Designing a minibinder for an actinomycete acyl carrier protein

The target is an acyl carrier protein from Actinomycetes, and the binder is a minibinder of 92 residues.

Target sequence: MNDDVYTFLTEVLADMNYDTAAVTPETELGPNGLDMESLAIAEVSIQVEDRYGVKFEEDEAEQLALMNLGQLVEEIVKRAAAVAK

Starting design: SPYRVYEYRKRVGGRLVIIIVVELFGPNGELKEEVIVEITASDKDLERILDEASDRLYEALDRSGIPFSESTRNIILRLFVFAIREAFRKLN

Modelled complex:
Amino acid sequence: MNDDVYTFLTEVLADMNYDTAAVTPETELGPNGLDMESLAIAEVSIQVEDRYGVKFEEDEAEQLALMNLGQLVEEIVKRAAAVAK
Amino acid sequence: SPYRVYEYRKRVGGRLVIIIVVELFGPNGELKEEVIVEITASDKDLERILDEASDRLYEALDRSGIPFSESTRNIILRLFVFAIREAFRKLN
């Protein structure tokens, strides 16, 4: 797992006042984990797009809400590699 | 955090209204600027709403005197636009 991306995500979540002390790569964004609403998921995606140059479409919010942090890290790395080509 | 974007709902005369707020904070945490957009089911021109909201946000960013980077200004705008679009969709 990419530690730089994971650290960035936890910093963004902490800035949004989520409790990150117990967060792990298995922590889900959705109701069984952080229970993030659509605006919070959008804020994370926008921060990630700005930081890594990746792009998430508006219709991807539901898919993102089903991920855990580890899965989100892997998706960001994958998209960042594709943009670099 | 030097900014916050949030929404809340209220009823005005029995009608649901979604309120989207951008707050801009100075270095001591003091509120420097606030931009508020109200969305109702009677709003039909999303493009006009977005144009006006964006203009008001840029004016507030400039008035605030806060030295936001271009990147941060873009993040705030994109988040504000997203919140307005979602509120419009929810009510229409």
């Amino acid at each position: 797992m990419n530690d730089d991306v994971y650290t960035f995500l936890t910093e963004v979540l902490a800035d949004m006042n989520y409790d990150t002390a117990a967060v792990t790569p298995e922590t889900e964004l959705g109701p069984n984990g952080l229970d993030m609403e659509s605006l919070a998921i959008a804020e994370v995606s926008i921060q990630v797009e700005d930081r890594y140059g990746v792009k998430f479409e508006e219709d991807e919010a539901e898919q993102l809400a089903l991920m855990n942090l580890g899965q989100l890290v892997e998706e960001i790395v994958k998209r960042a590699a594709a943009v670099a080509k | 955090s030097p900014y916050r974007v949030y929404e809340y709902r209220k009823r005005v005369g029995g009608r649901l209204v979604i309120i989207i707020v951008v707050e801009l904070f100075g270095p001591n945490g003091e509120l420097k600027e606030e931009v508020i957009v109200e969305i109702t089911a009677s709003d039909k021109d999303l493009e006009r709403i977005l144009d006006e909201a964006s203009d008001r946000l840029y004016e507030a960013l400039d008035r605030s005197g806060i030295p936001f980077s271009e990147s941060t200004r873009n993040i705030i705008l994109r988040l504000f636009v997203f919140a307005i679009r979602e509120a419009f969709r929810k009510l229409n």

Every structure and every binding outcome described here is a computer prediction, and none of it has been measured.

The first candidate makes three edits to the starting design, which serves as the first template: E7Q + L46A + L79V. In this variant, the interaction with the target is predicted to be strengthened, and by a large margin. Position 79 sits on the binder's second helix, where leucine rests against the target's Leu39, Ala42, Glu43 and Ile46. The smaller valine keeps only Glu43 and Ile46. On the first strand, residue 7 goes from grazing the target's Leu39 to resting firmly against it, perhaps because neutral glutamine sits more easily beside a greasy side chain than charged glutamate does. Position 46 has no steady contact either way. Elsewhere, the binder's Tyr3 now lies against Glu43, Phe82 reaches Glu58, and Glu86 hydrogen-bonds to Ser38. The three edits arrive together, so none can claim the gain alone. All three are carried forward.

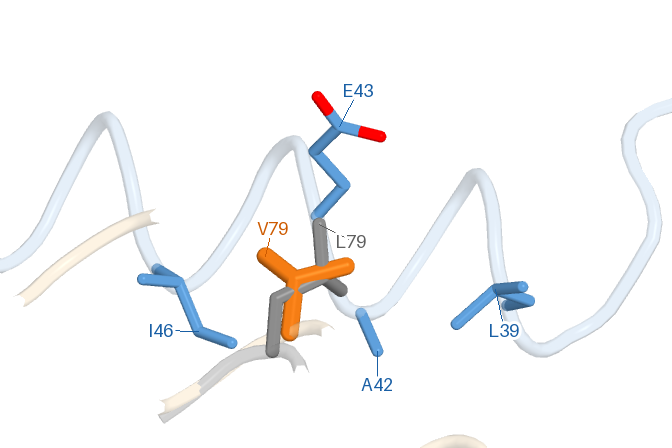
L79V in close-up, with the old side chain in gray, the new one in orange, and the target's Leu39, Ala42, Glu43 and Ile46 in blue. Only one of the repeated predictions is pictured each time, with dashes for its possible hydrogen bonds; only those that persist from model to model count as bonds in the text.

The next candidate carries Q7A + F82N + E86N. Following these edits, predicted binding to the target is greatly reduced. In the template, Phe82 lies against the target's Leu39, Ala42 and Glu58, Gln7 covers Leu39, and Glu86 hydrogen-bonds to Ser38. The model finds no placement of the variant that it trusts, so there are no new contacts to read. A plausible contributor is F82N, which swaps a large aromatic ring for a small polar side chain beside Leu39 and Ala42. The template keeps Gln7, Phe82 and Glu86.

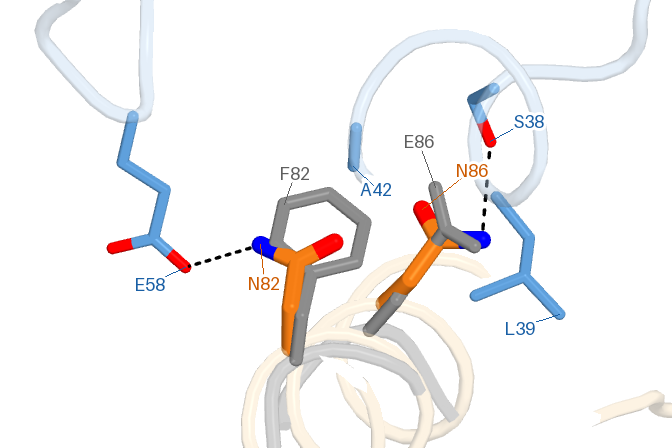
F82N and E86N in close-up, with the target's Ser38, Leu39, Ala42 and Glu58.

Then comes Q7E + S71E + A83V. Our model estimates that this trio sharply diminishes binding. Ser71, on the second helix, hydrogen-bonds to the target's Asp50 in the template, while Gln7 and Ala83 both rest against Leu39. Again no reliable docked arrangement emerges, so the fate of each contact is unknown. One likely problem is S71E, which would bring a negative charge to a spot facing the negatively charged Asp50. Q7E also restores the glutamate of the starting design, but its share of the loss can't be separated out. None of the three is kept.

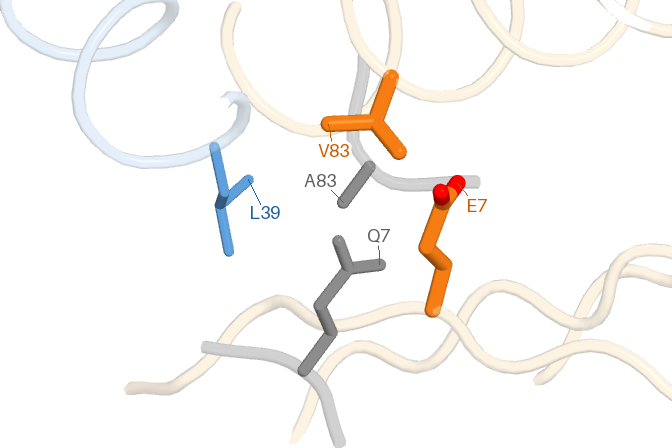
Q7E and A83V in close-up, near the target's Leu39.

The following candidate combines I66V + V81E + E86D. It would seem that this set leaves affinity for the target higher, a plain predicted gain. Positions 66, in a loop, and 81, on the second helix, have no steady contact with the target before or after. Residue 86 does: glutamate hydrogen-bonds to the target's Ser38, and the shorter aspartate, with the same charge, preserves that bond. The one listed newcomer looks unhelpful on paper, since the binder's Arg78 now has the target's like-charged Lys55 nearby. The contacts therefore don't explain the improvement, and the credit has to be shared. All three edits join the template.

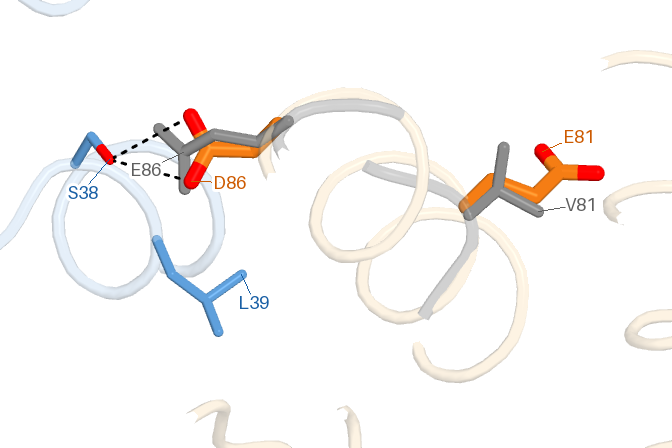
V81E and E86D in close-up, with the target's Ser38 and Leu39.

Next is S42E + V79L + R85K. Binding to the target is what is examined here, and the predicted result is a large loss relative to the running best. Leu79 regains the target's Leu39 while keeping Glu43 and Ile46, so it touches more than valine did. Residue 85, also on the second helix, fares differently: arginine lies along Glu58 and forms a salt bridge with it, whereas lysine has no steady contact here. Tyr3 also comes away from Glu43, and Phe82 from Glu58. Position 42, in a loop, touches nothing in either version. Losing the charge pairing at Glu58 may be part of the cost. The template is unchanged.

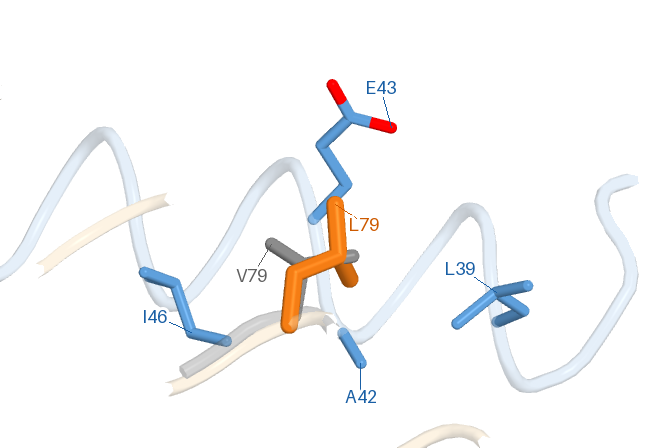
V79L in close-up, with the target's Leu39, Ala42, Glu43 and Ile46.

Another candidate tests Q7S + I36V + A83G. In this variant, the interaction with the target is predicted to be preserved, about level with the template. Residue 7 grazes the target's Leu39 as glutamine and still does as serine. Ala83 rests against the same leucine, and glycine, lacking a side chain, only brushes it. Ile36, on the third strand, has no steady contact before or after the change to valine. The binder's Arg78 also no longer sits near the target's Lys55. The modest change in size at 7 and 83 probably costs little, though small effects could be cancelling out. With no gain, the template stays as it was.

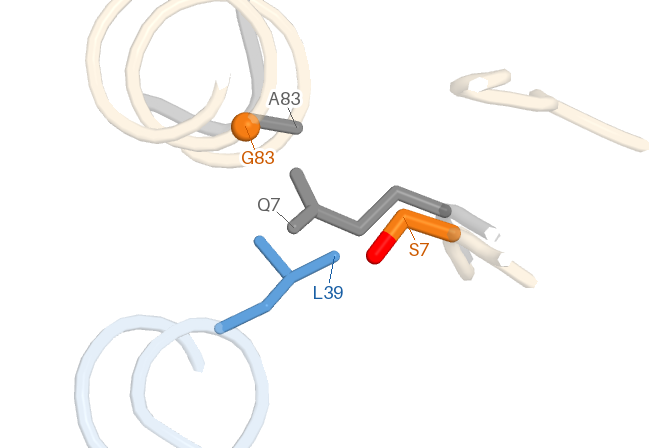
Q7S and A83G in close-up, near the target's Leu39.

The next set is Y6M + D86T + K90L. Following these edits, binding to the target is predicted to be reduced. Asp86 hydrogen-bonds to the target's Ser38 in the template, and threonine has no steady contact there. Lys90, further along the same helix, only skims Ser38, and leucine loses even that. Residue 6, on the first strand, grazes Leu39 as either tyrosine or methionine. Arg89, though unedited, also loses its salt bridge with Glu58. The polar contacts at Ser38 and Glu58 have thinned out, which probably matters more than the swap at position 6. The template keeps its original residues.

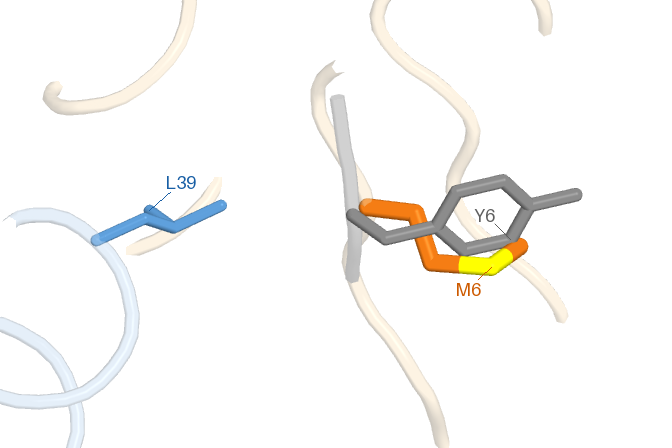
Y6M in close-up, near the target's Leu39.

Now consider A83S + R85E + R89H. Our model estimates that this combination diminishes binding severely. In the template, the binder's Arg85 and Arg89 both form salt bridges with the target's Glu58. With R85E, a negative charge sits close to that negative residue, and His89 makes no steady contact. Ser83 still rests against Leu39, as alanine did. Repulsion between Glu85 and Glu58 is a likely part of the loss, alongside the missing arginine contacts, although the serine can't be fully cleared. The arginines and Ala83 remain in the template.

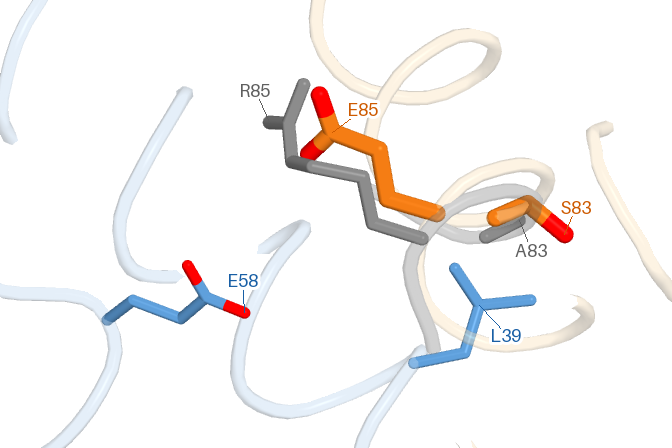
A83S and R85E in close-up, with the target's Leu39 and Glu58.

The candidate after that brings in S71Y + F82K + D86F. It would seem that these edits leave affinity for the target far lower, as predicted. The template's Phe82 covers Ser38, Leu39, Ala42 and Glu58 on the target, while Ser71 and Asp86 hydrogen-bond to Asp50 and Ser38. The model offers no docked arrangement it can stand behind, so how the new residues would sit is unknown. By chemistry, F82K puts a charged side chain where an aromatic one met Leu39 and Ala42, and phenylalanine at 86 has no polar group to bond with Ser38. Either could contribute. The template is left alone.

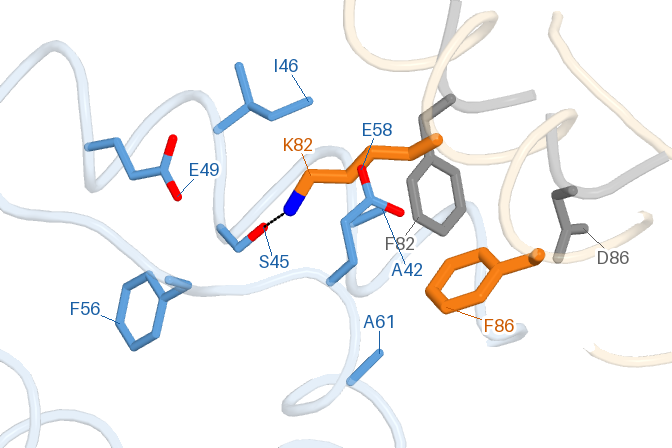
F82K and D86F in close-up, with the target's Ala42, Ser45, Ile46, Glu49, Phe56, Glu58 and Ala61.

Y3F + A83M + D86I follows. Binding to the target is what is examined for this variant, and the result is a large predicted loss relative to the running best. Tyr3, on the first strand, hydrogen-bonds to the target's Glu43 and Gln47 and also lies against Glu43. Phenylalanine keeps the ring but lacks the hydroxyl, so it can't make those side-chain hydrogen bonds. Isoleucine at 86 likewise can't replace aspartate's bond to Ser38, and methionine is much larger than the alanine beside Leu39. No trustworthy pose comes back, so the blame can't be divided. Tyr3, Ala83 and Asp86 all stay.

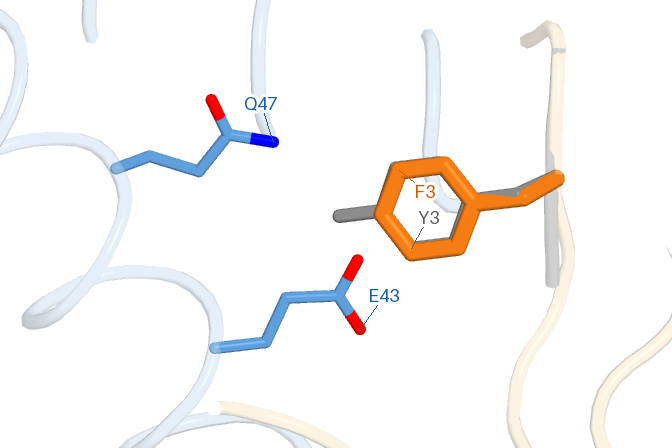
Y3F in close-up, with the variant laid onto the earlier design's pose beside the target's Glu43 and Gln47.

The next candidate has Q7W + R78K + D86S. In this variant, the interaction with the target is predicted to be weakened. Trp7 gains contact: it rests against the target's Leu39 and hydrogen-bonds to Glu37, where glutamine merely grazed Leu39. Lys78 holds on to what arginine had, lying against Ile46 and pairing with Glu49, and it no longer crowds the like-charged Lys55. Ser86, however, has no steady contact, so the bond to Ser38 is gone. That loss may outweigh the additions at position 7, but the three edits aren't separated. None enters the template.

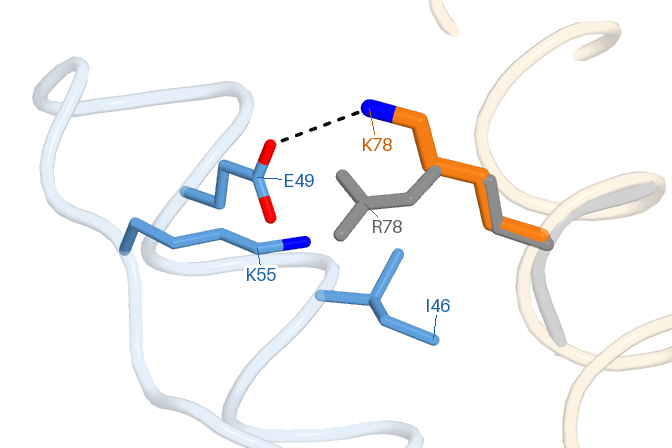
R78K in close-up, with the target's Ile46, Glu49 and Lys55.

R78K returns in R78K + V79L + K90R. Following these edits, predicted binding to the target is greatly reduced. Lys78 again keeps both Ile46 and Glu49 on the target. Leu79 spreads over Leu39 and Ala42 as well as Glu43 and Ile46, and Arg90 brushes Glu37 and Ser38, where lysine brushed Ser38 alone. Apart from Arg78's nearness to Lys55, the only listed loss is Tyr3's packing against Glu43. Contacts alone would not foretell so large a drop. Leucine's extra bulk may suit this spot less well than valine, but that remains a guess. The template carries on unaltered.

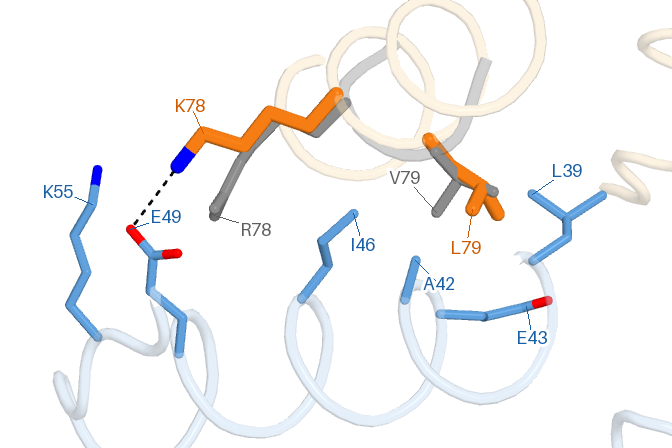
R78K and V79L in close-up, with the target's Leu39, Ala42, Glu43, Ile46, Glu49 and Lys55.

The next combination is I19T + D55K + V79L. Our model estimates that it diminishes binding by a wide margin. Residues 19, on the second strand, and 55, on the first helix, have no steady contact with the target before or after. Position 79 is the only edited site at the interface, and there leucine adds Leu39 to valine's Glu43 and Ile46. Tyr3 again loses its packing against Glu43. This makes V79L the leading suspect, though edits away from the interface can still affect the binder's own fold. Val79 stays.

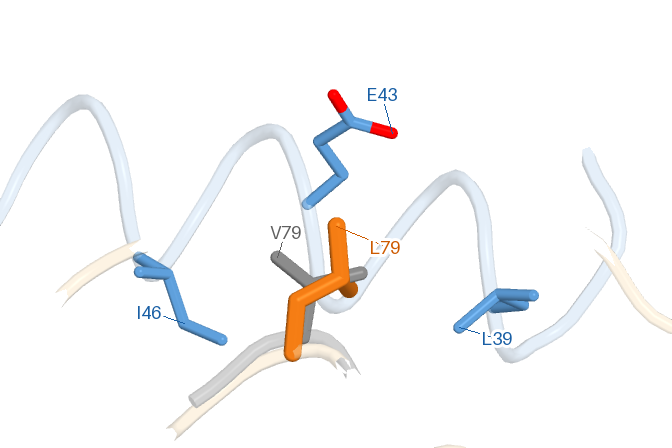
V79L in close-up, with the target's Leu39, Glu43 and Ile46.

Then there is V5A + R85K + D86T. It would seem that this trio leaves affinity for the target much lower, by prediction. Lys85 this time keeps both the packing and the salt bridge with the target's Glu58. Thr86 loses Ser38 and only skims Glu58, while Ala5 shifts from brushing Leu39 and Glu43 to brushing Leu39 and Glu37. Changes spread further: Tyr3 loses its bond to Gln47, Ser71 loses Asp50, and Ile75 trades Ile46 for Glu43, while Arg78 gains a salt bridge with Asp50 and Phe82 reaches Ala61. The lost hydrogen bonds probably outweigh the new contacts. The template is retained.

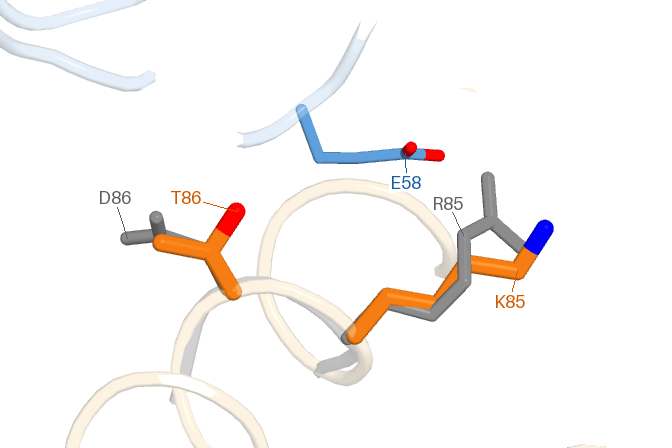
R85K and D86T in close-up, with the old binder laid onto the new pose beside the target's Glu58.

The next trio is V5I + I20V + V79L. Binding to the target is what is examined here, and the result is again a large predicted loss relative to the running best. Leu79 now lies against Leu39, Ala42, Glu43 and Ile46, two more target residues than valine meets. Ile5, on the first strand, still grazes Leu39 but no longer Glu43, and residue 20 has no steady contact in either form. A fuller set of contacts at 79 thus comes with a worse prediction, and the contacts don't say why. The valines at 5 and 79 and the isoleucine at 20 stay.

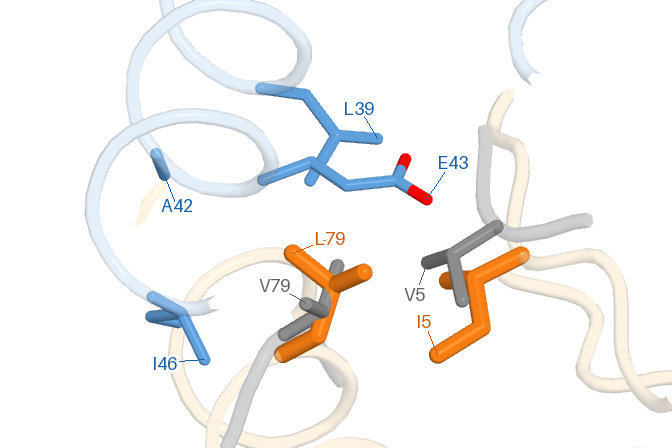
V5I and V79L in close-up, with the target's Leu39, Ala42, Glu43 and Ile46.

At the start of the chain, a candidate changes S1K + R4Q + V5F. In this variant, the interaction with the target is predicted to be weakened, and heavily. Lys1 still rests against the target's Asp15 and gains a salt bridge with Glu43. Gln4 skims Asn17 as arginine did, and Phe5 grazes the same Leu39 and Glu43 as valine. Tyr3, though, loses both its hydrogen bond and its packing at Glu43. The new lysine may be competing with the tyrosine for that residue, a poor exchange if so. These edits are set aside.

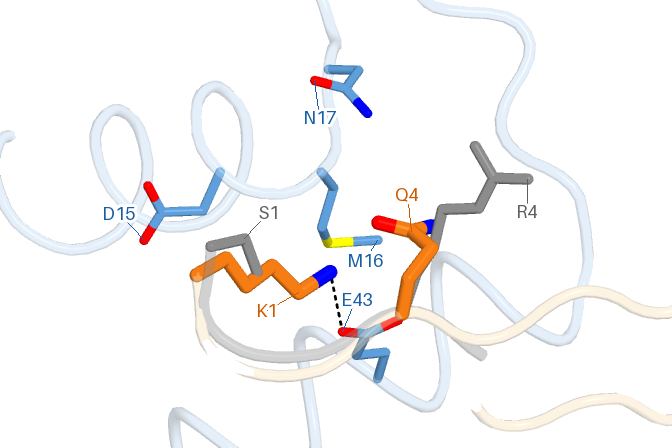
S1K and R4Q in close-up, with the target's Asp15, Met16, Asn17 and Glu43.

Next up is R4I + I75L + R85S. Following these edits, binding to the target is predicted to fall by a large amount. Ile75, on the second helix, touches the target's Ile46, Gln47 and Asp50, and leucine keeps only the first two. Ser85 is short and uncharged, so the salt bridge with Glu58 disappears. Residue 4 still only skims Asn17. Tyr3's bond to Gln47, Ser71's bond to Asp50 and Val79's contact with Ile46 are lost too. Losing the charge at 85 is a reasonable partial explanation, but I75L is not cleared. The template does not change.

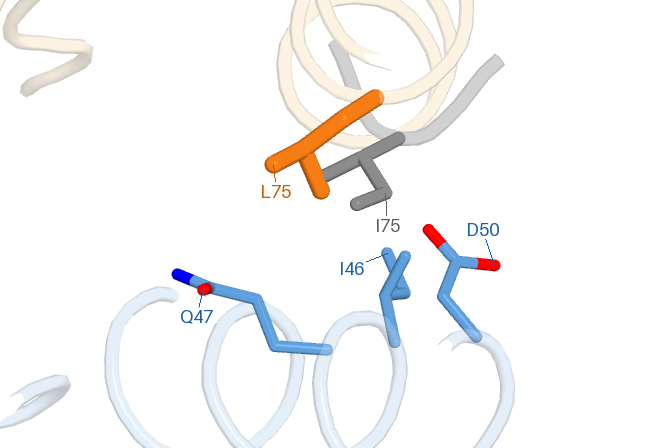
I75L in close-up, with the target's Ile46, Gln47 and Asp50.

The next candidate alters three contact positions at once: S71K + R78L + F82R. Our model estimates that this diminishes binding drastically. Lys71 only brushes the target's Asp50, where serine formed a hydrogen bond. Leu78 keeps Ile46 but, having no charge, gives up the salt bridge with Glu49. Arg82 gains a salt bridge with Glu58 and still touches Ala42, yet loses Ser38 and Leu39. Ile75 also comes away from Ile46 and Gln47. One new charge pair evidently doesn't make up for the combined losses in this model. Ser71, Arg78 and Phe82 stay in place.

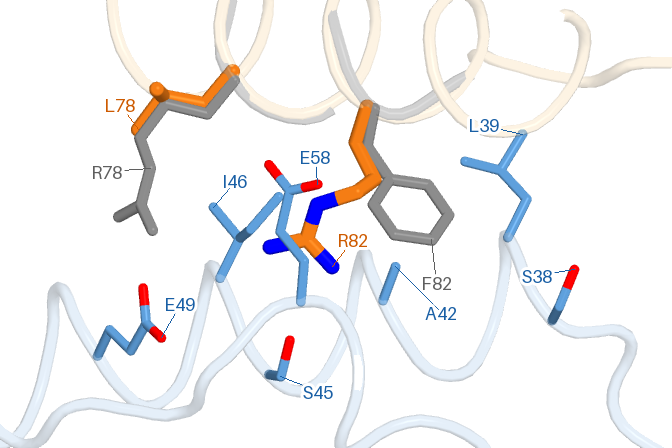
R78L and F82R in close-up, with the target's Ser38, Leu39, Ala42, Ser45, Ile46, Glu49 and Glu58.

The next candidate is V79L + F88V + R89K. It would seem that these edits leave affinity for the target far lower, again as a prediction. Leu79 meets the same Glu43 and Ile46 as valine, and residue 88 has no steady contact either way. Lys89 fails to keep arginine's salt bridge with Glu58, even though its charge is the same. Arg85 loses its own salt bridge there, Phe82 leaves Glu58, and Tyr3 leaves Glu43. In return, Gln7 settles against Leu39 and Lys90 hydrogen-bonds to Ser38. The weakened grip on Glu58 is a likely factor, with V79L a possible partner. The template stands.

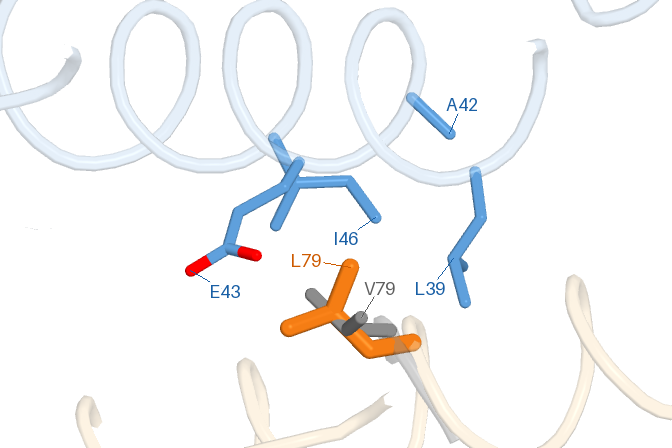
V79L in close-up, with the target's Leu39, Ala42, Glu43 and Ile46.

The best design overall is therefore the one that took up I66V + V81E + E86D on top of E7Q + L46A + L79V. It is predicted to bind far better than the starting design.

Final design: SPYRVYQYRKRVGGRLVIIIVVELFGPNGELKEEVIVEITASDKDAERILDEASDRLYEALDRSGVPFSESTRNIILRVFEFAIRDAFRKLN

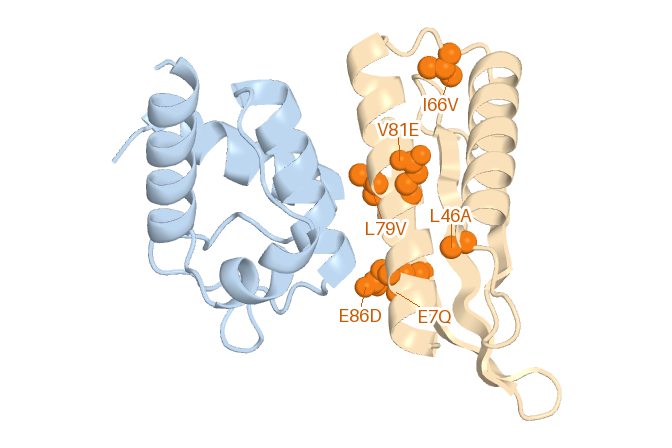
The whole final complex, with the target in pale blue, the binder in pale orange, and the side chains that differ from the start shown as orange spheres.

What does this target want from a binder? The predictions favor one helix carrying most of the interface, with support from the first strand. At its center, Phe82 covers Leu39 and Ala42, and asparagine, lysine and arginine there all appear in much weaker candidates. Ile75 and Val79 supply greasy contact around Ile46. Valine looks preferable to leucine at 79: leucine recurs in several poor candidates with different partners, even when it touches more of the target.

Around that core, the target's acidic residues call for positive or hydrogen-bonding partners. Arg85 and Arg89 suit Glu58, and Arg78 suits Glu49. Lysine can preserve the pairing at 78, and sometimes at 85, but no candidate containing either swap improves. Tyr3 wants its hydroxyl for Glu43 and Gln47, and a small serine at 71 suits Asp50. Position 86 favors an acid that can bond to Ser38, since every other residue tried there comes with a weaker prediction.

Some positions look more forgiving. Serine at 7 and glycine at 83 appear together without a predicted cost, while larger residues at 83 appear only in poor candidates.

The things to avoid are negative charge facing Glu58 or Asp50, polar or charged replacements for Phe82, and the assumption that more contacts mean stronger predicted binding. Because the edits came in threes, these are preferences drawn from patterns, not proven effects of single residues.